Q: How does a binder grip a surface where leucines and a tryptophan lie among charged side chains? That is the problem posed by the helices and loops of this site on the RIIa domain-containing protein from Rhodosorus marinus.

The target is: MEEASAEEDLISEVEAVLRELTKECLRTQPKDMPGFCRSFLAPGSSGSEPDPVRPGLKQRPDDWLEFSTELEQTLKDLTKACLLEKPRDVRNFCYSYFQRRIGNK

The starting nanobody is: QVQLQESGGGLVQPGGSLRLSCAASGSTISTYYVGWYRQPPGKQREWVATITIGGFTFYADSVKGRFAISRDNAKNTVYLQMNDLKPEDTAVYYCNAFDGYDDSWGQGTQVTVSS

This is the structural model for those sequences.
Amino acid sequence: MEEASAEEDLISEVEAVLRELTKECLRTQPKDMPGFCRSFLAPGSSGSEPDPVRPGLKQRPDDWLEFSTELEQTLKDLTKACLLEKPRDVRNFCYSYFQRRIGNK
Amino acid sequence: QVQLQESGGGLVQPGGSLRLSCAASGSTISTYYVGWYRQPPGKQREWVATITIGGFTFYADSVKGRFAISRDNAKNTVYLQMNDLKPEDTAVYYCNAFDGYDDSWGQGTQVTVSS
């Protein structure tokens, strides 16, 4: 009973983070996706700094394919990590996830 | 170049269900991010749901748990299953397809939830 409720809370929190990342990535279409996602999720900054509100420049079709492929892979990998680790604070976990990926590149 | 045609709207009682269809032509829908939007009477168009190319789905809080977006690439169609409909769901529903540089919109389908 408590375990099922905790699992539902985890899934809901993961969905919320993925939703905001997807929305902002589609809007801005960043070239450095891990760096962008880290900045978007950074603690303290989310309470005051909005993401860039500029219209994204239209991209050529091959740039779109590369971007959309990276976004889908990022969402898949992040979801897998969250469901395996079951963090208590999903947003902070996702921030650390991208911080480690920037460091390992 | 994708052309979108919504269908499946109508009049339904509160608590009822409808399934909207967004049929695509001119291009395959499989390479698009597809969303449903709605415009209630006298209000601005608002986002409802999105399905990504890879099949992730996202919903506005007001419809979460009641609506389900799905994709059938073989039929080149995206669906919005709407359950437990409420009067506040009354709106013209629009399908949108986005490929990174162009938005394509359908003409809309009316959904009216009324006792």
């Amino acid at each position: 009973m408590e375990e099922a409720s905790a699992e539902e809370d985890l899934i809901s929190e993961v969905e919320a983070v993925l939703r905001e990342l997807t929305k902002e990535c589609l809007r801005t279409q960043p070239k450095d996706m891990p760096g962008f996602c880290r900045s978007f999720l950074a603690p303290g900054s989310s309470g005051s700094e909005p993401d860039p509100v500029r219209p994204g420049l239209k991209q050529r079709p091959d740039d779109w394919l590369e971007f959309s492929t990276e976004l889908e892979q990022t969402l898949k990998d992040l979801t897998k990590a969250c469901l395996l680790e079951k963090p208590r604070d999903v947003r902070n976990f996702c921030y650390s996830y991208f911080q480690r990926r920037i460091g390992n590149k | 170049q994708v052309q979108l045609q919504e269908s499946g709207g109508g009049l339904v009682q509160p608590g009822g269900s409808l399934r909207l269809s967004c049929a695509a032509s001119g291009s395959t829908i499989s390479t698009y991010y597809v969303g449903w939007y709605r415009q209630p009477p006298g209000k601005q168009r608002e986002w409802v749901a999105t399905i990504t190319i890879g099949g992730f789905t996202f919903y506005a809080d007001s419809v979460k748990g009641r609506f389900a977006i799905s994709r059938d690439n073989a039929k080149n169609t995206v669906y919005l299953q709407m359950n437990d409909l409420k009067p506040e769901d009354t709106a013209v529903y629009y399908c949108n397809a986005f490929d990174g540089y162009d938005d394509s919109w359908g003409q809309g389908t009316q959904v009216t939830v009324s006792s």

A: It has to cover the greasy patches while leaving the charges either paired or wet. Every structure and outcome here is a computed prediction, untested by experiment. Numbering runs sequentially along each chain, not by an antibody scheme. Swaps are always in the binder, and each trial builds on the best design so far, the parent.

Q: Is Y33M/T52I/G55Y predicted to bind more or less avidly than the start?

A: Far less avidly, with no reliable pose, so the start remains the parent. In CDR1, Y33 rests against target L26 and W64, and both it and CDR2's T52 hydrogen-bond to target E72, which binder G55 grazes. Removing both hydroxyls may leave that carboxylate short of partners.

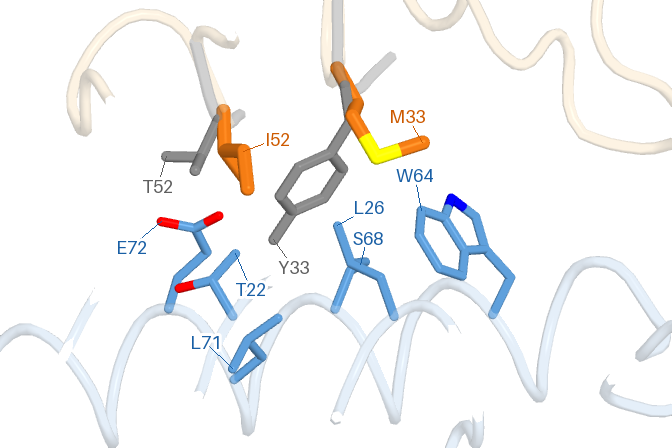
Y33M/T52I overlaid on the parent's pose, with old side chains gray, new ones orange, and target residues, including L26, W64 and E72, blue. In every panel, a dashed line is a polar contact in that particular model; the text counts only contacts that most of the models share.

Q: Is F58L/Y59D/D102Q expected to increase affinity?

A: Yes, an increase is expected, and this becomes the parent. In CDR2, L58 keeps target L18 and T22 but gives up E15 and R19. Binder position 59 loses its backbone bond to target R19, and CDR3's Q102 makes no lasting contact. Meanwhile, binder Y33 shifts its hydrogen bond to target S68, and binder K64 no longer sits near target R19. Less repulsion may help, but no single swap can be credited.

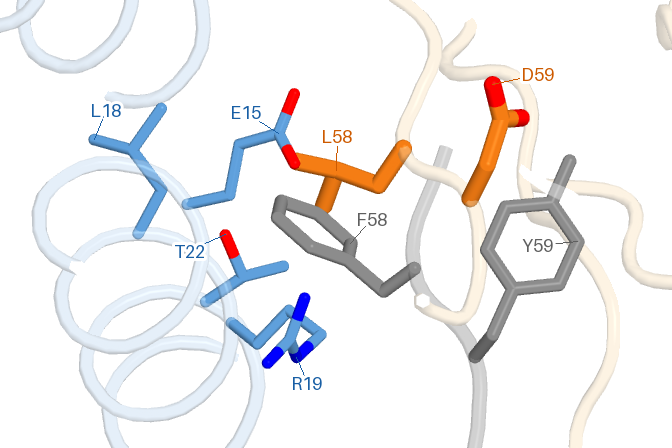
F58L/Y59D beside target E15, L18, R19 and T22.

Q: Should I prioritize Y33V/I53V/D59E?

A: No, predicted binding falls, and the parent stays. V33 still meets target L26 and W64 but loses the bond to S68. In CDR2, V53 trades target W64 for S68, while E59 only skims target R19, as the aspartate does. The shorter reach at position 33 is a plausible cost.

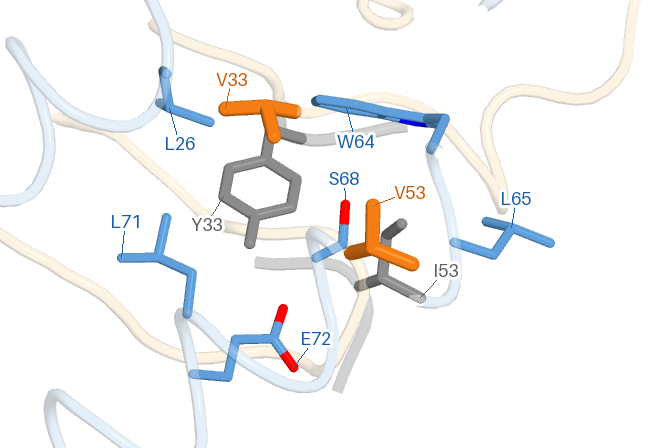
Y33V/I53V near target L26, W64, S68 and E72.

Q: With T31W/G54K/Y101Q, would the modelled binder hold on more firmly?

A: No, far less firmly, and it cannot be placed with confidence. In the parent, CDR1's T31 bonds to target R60 and W64, the G54 backbone bonds to target E72, and CDR3's Y101 lies along target L57, K58 and Q59. Any of these changes could be responsible.

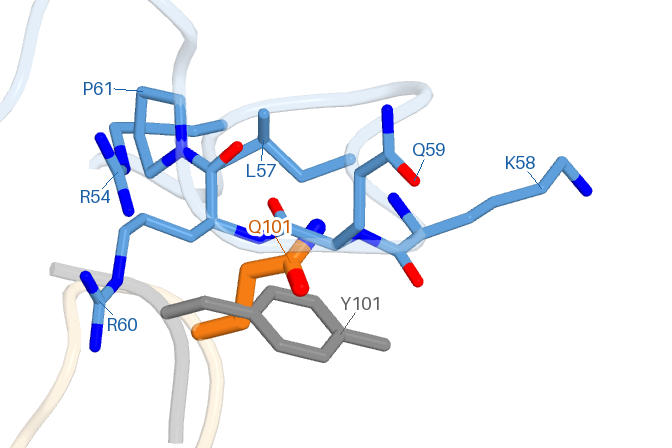
Y101Q on the parent's pose, with target L57, K58 and Q59.

Q: Say we introduce Y33F/L58E. Gain, loss, or no real change?

A: A large predicted loss, with no trustworthy pose. F33 lacks the hydroxyl that bonds to target S68, and E58 puts a charge where leucine covers target L18 and T22. Burying a carboxylate there is probably costly.

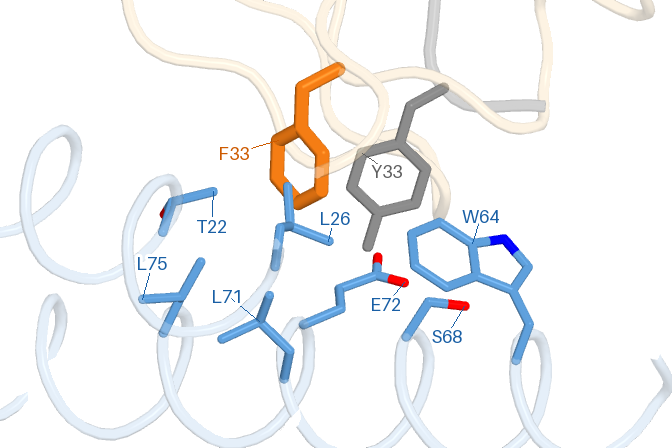
Y33F among target L26, W64, S68 and E72.

Q: Does F56V/L58M/Y101L come out binding more or less avidly?

A: Far less avidly in the prediction, and its placement is uncertain. CDR2's F56 spans target L18, L75 and K76, a reach valine probably cannot match. The neighbouring L58 and the Y101 ring against the target loop are also replaced, so the cause is unresolved.

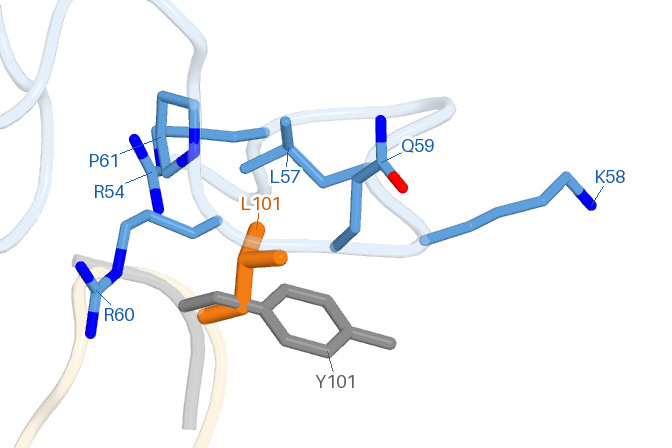
Y101L on the parent's pose, along target L57 through P61.

Q: Would you expect T31Y/G55N/D99E to raise affinity?

A: No, a steep decrease is expected, without a dependable pose. Tyrosine may crowd the spot where T31 meets target R60, W64 and L65. G55N costs CDR2 a flexible glycine, and D99E lengthens a CDR3 residue whose backbone bonds to target R60 and W64.

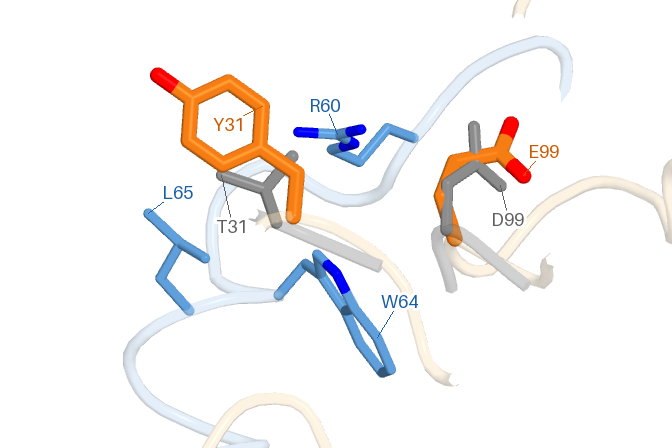
T31Y/D99E on the parent's pose, near target R60, W64 and L65.

Q: Does Y33F/D99S/Y101L deserve priority?

A: No, predicted binding falls sharply and no clear complex emerges. The swaps remove the hydroxyl facing target S68 and the ring along target L57 to Q59. Serine could in principle keep the backbone bonds of binder D99, so its part is unclear.

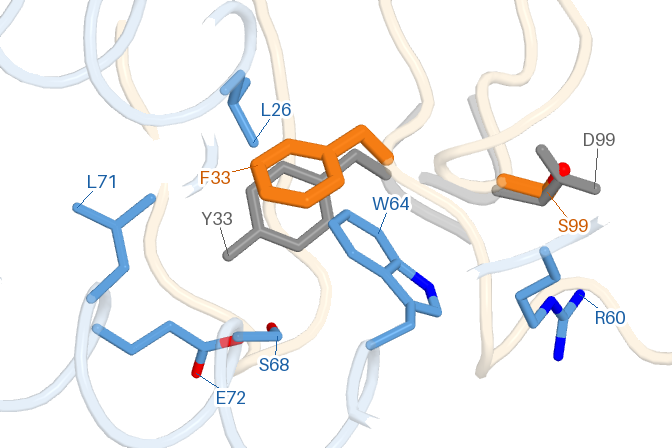
Y33F/D99S on the parent's pose, with target R60, W64 and S68.

Q: Would I53S/G54V give a firmer hold?

A: No, the computed hold is far weaker, with no settled pose. Binder I53 leans on target W64, and the backbones of I53 and G54 both bond to target E72. Serine offers less greasy surface, and valine may distort the turn that presents those backbone groups.

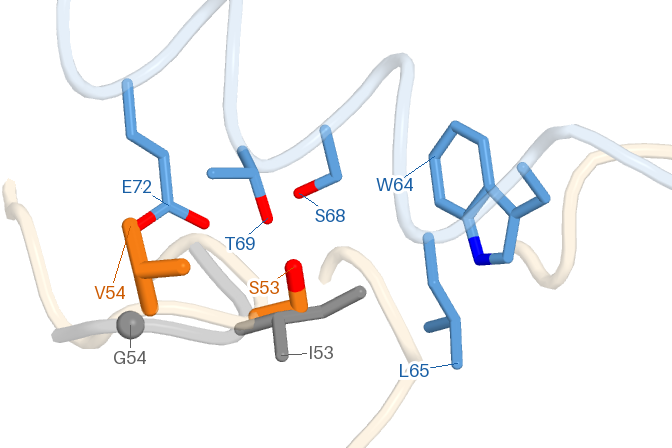
I53S/G54V on the parent's pose, beside target W64, S68 and E72.

Q: Suppose we put in G54Y/D99M. Gain, loss, or neither?

A: A large predicted loss, and the new contacts cannot be read reliably. Both parent residues bond through their backbones, G54 to target E72 and D99 to target R60 and W64. A new side chain can upset such bonds by reshaping a loop, which may happen here.

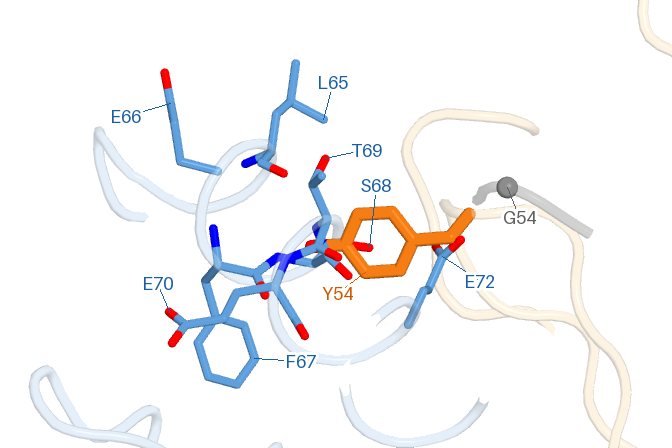
G54Y on the parent's pose, against target S68, T69 and E72.

Q: Is Y33F/D99Y/G100S modelled as more or less avid?

A: Far less avid, with no convincing placement. Besides deleting the Y33 hydroxyl, it changes the CDR3 stretch whose backbone bonds to target Q29, R54, R60 and W64. Y33F recurs in these heavy losses, but always with other swaps, so its own cost is unknown.

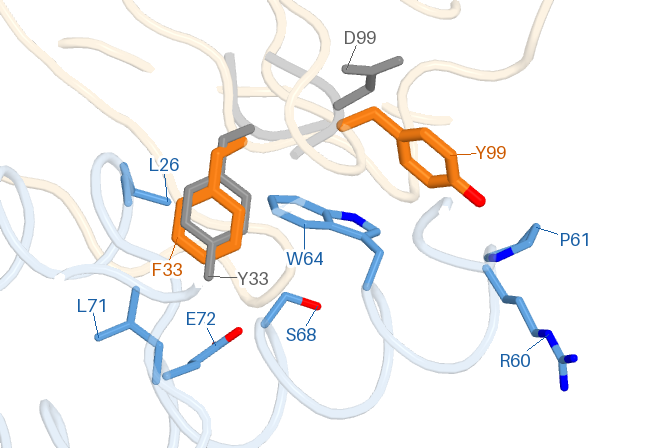
Y33F/D99Y near target R60, W64 and S68.

Q: Is an affinity increase expected from T31V/F98Q?

A: Yes, an increase is expected, and this is the new parent. V31 replaces threonine's hydrogen bond to target R60 with packing, while keeping target L65 and the backbone bond to W64. Valine's similar shape may explain that fit. In CDR3, Q98 only brushes target L26 and W64, whereas F98 presses on that tryptophan. The contacts do not clearly explain the gain.

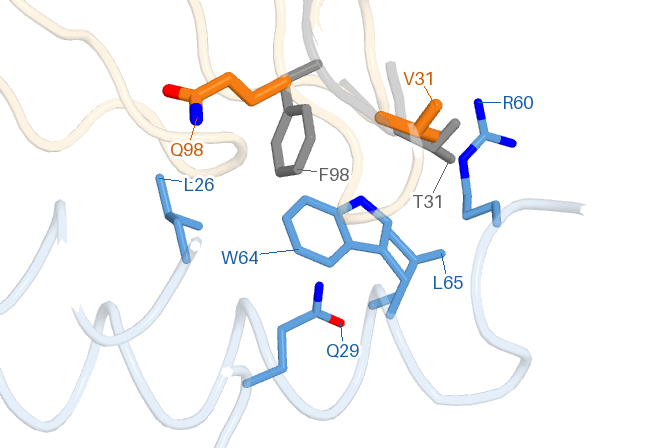
T31V/F98Q with target L26, R60, W64 and L65.

Q: Should D59T/D99P/G100M be high on my list?

A: No, computed binding drops steeply and the pose is unreliable. In this parent, D99 forms a salt bridge with target R60, while the backbones of G100 and D59 bond to target Q29 and E15, respectively. Proline removes the charge and, with the glycine gone too, may bend CDR3 out of shape.

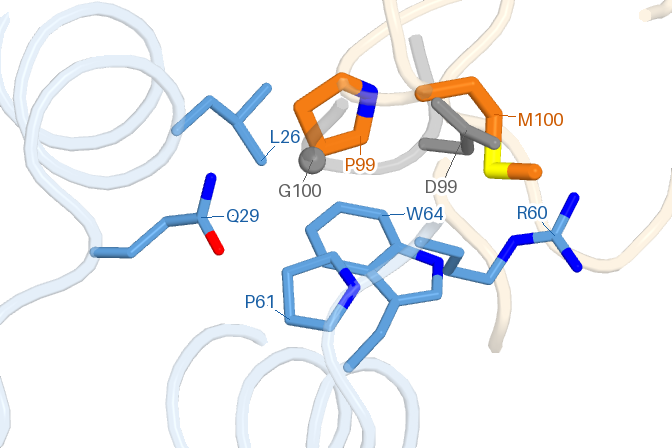
D99P/G100M on the parent's pose, near target Q29, R60 and W64.

Q: Would the binder grip more firmly with T52Q/L58H?

A: No, it is predicted to grip far less firmly, with no credible pose. T52 bonds to target E72, and L58 sits against target E15 and L18. Glutamine may be too long to preserve that bond, and histidine too polar for the target leucine.

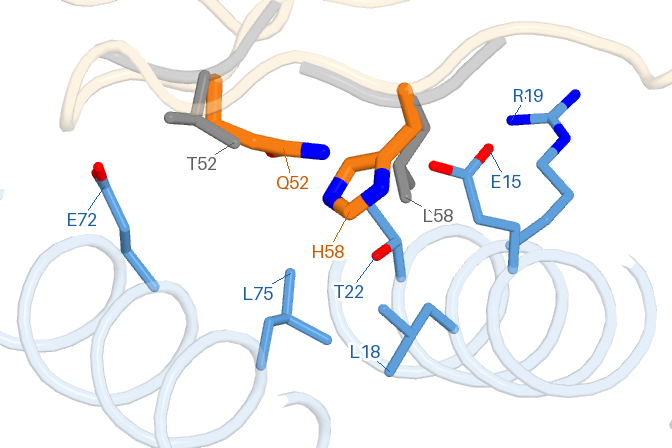
T52Q/L58H on the parent's pose, with target E15, L18 and E72.

Q: Say we build in Y33Q/T57H/Q98F. Gain, loss, or little change?

A: A large modelled loss, leaving the binder's position in doubt. Y33 now nestles among target T22, L26, W64, S68 and L71, a space glutamine probably fills poorly. Binder T57 hardly reaches target E15, and F98 is tolerated in earlier parents, so suspicion leans toward Y33Q.

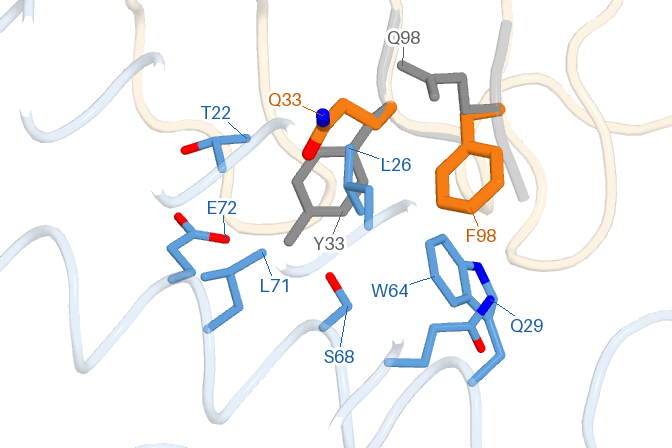
Y33Q/Q98F on the parent's pose, among target T22, L26, W64 and S68.

Q: Should Y32F/I53V/L58F be expected to bind more or less avidly?

A: More avidly, by prediction, and it becomes the parent. Restored F58 adds target R19, T22 and L75 to the leucine's contacts. CDR1's F32 loses a hydrogen bond to target R60, and V53 has only glancing contact with target W64. The broad ring at 58 plausibly outweighs those losses, though it is not tested alone.

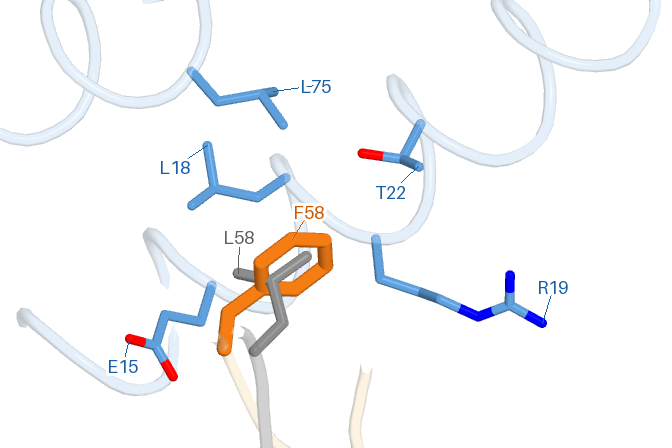
L58F against target E15, L18, R19, T22 and L75.

Q: Is T52R/G55I/Y101F expected to improve affinity?

A: No, a large decrease is expected, with no well-defined complex. Arginine could pair with target E72 but may not fit where T52 does. Isoleucine may strain the CDR2 turn, and F101 drops the hydroxyl from a tyrosine that bonds to the backbone of target K58.

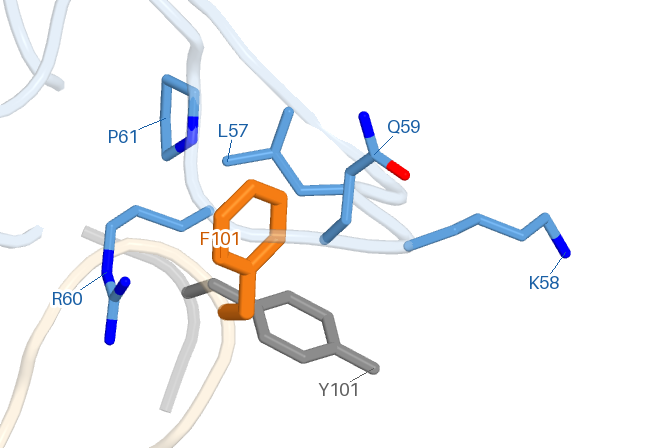
Y101F on the parent's pose, beside target K58, Q59 and R60.

Q: Would you prioritize T52Y/V53Y/F56Y?

A: No, predicted binding falls a long way, no pose is secure, and the parent stands. Rings replace the small T52 and V53 near target E72, suggesting crowding. F56Y also adds a hydroxyl to the ring covering target L18 and L75.

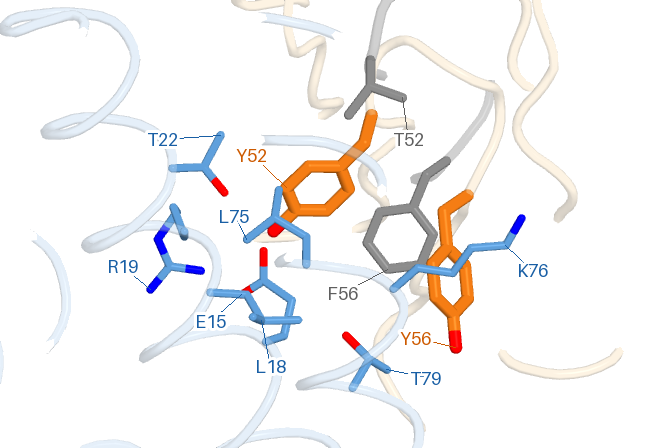
T52Y/F56Y with target L18, T22, L75 and K76.

Q: Which design is best overall?

A: The one carrying T31V/Y32F/I53V/Y59D/F98Q/D102Q, which has a confidently modelled interface and is predicted to bind far better than the start.

Its sequence is: QVQLQESGGGLVQPGGSLRLSCAASGSTISVFYVGWYRQPPGKQREWVATITVGGFTFDADSVKGRFAISRDNAKNTVYLQMNDLKPEDTAVYYCNAQDGYQDSWGQGTQVTVSS

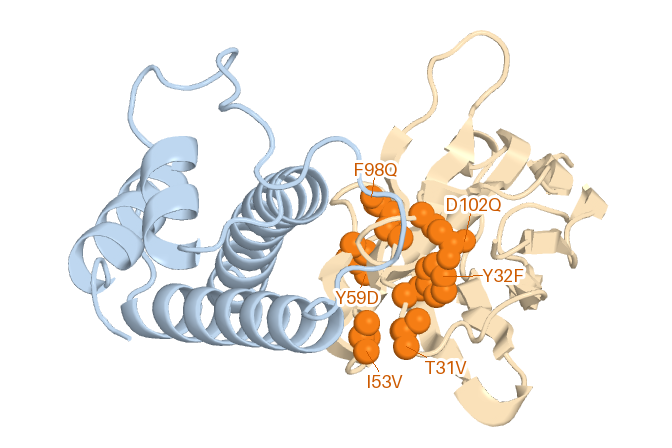
The whole final complex, with the target pale blue, the binder pale orange, and side chains that differ from the start as orange spheres.

Q: What does this target want from a binder?

A: The predictions favor aromatic rings over its helices: tyrosine at binder 33, against target L26 and W64 and bonded to S68, and phenylalanines at binder 56 and 58, over target L18 and L75. Leucine is tolerated at 58 but covers less. They also favor a compact CDR2 turn, with T52 and the G54 backbone bonding to target E72.

Along the target's loops, they favor binder V31 against target R60, binder D99 pairing with that arginine, binder G100 bonding to target Q29, and binder Y101 lying along target L57 to R60. The framework contributes too, with Y37 and W47 on target R19 and K64 paired with target E15.

Because the swaps come in groups, the cautions are inferences. The predictions disfavor bulk at binder 31, 52, 54 and 55, polar side chains at 58, replacing the tyrosines at 33 and 101, and disturbing D99 and G100.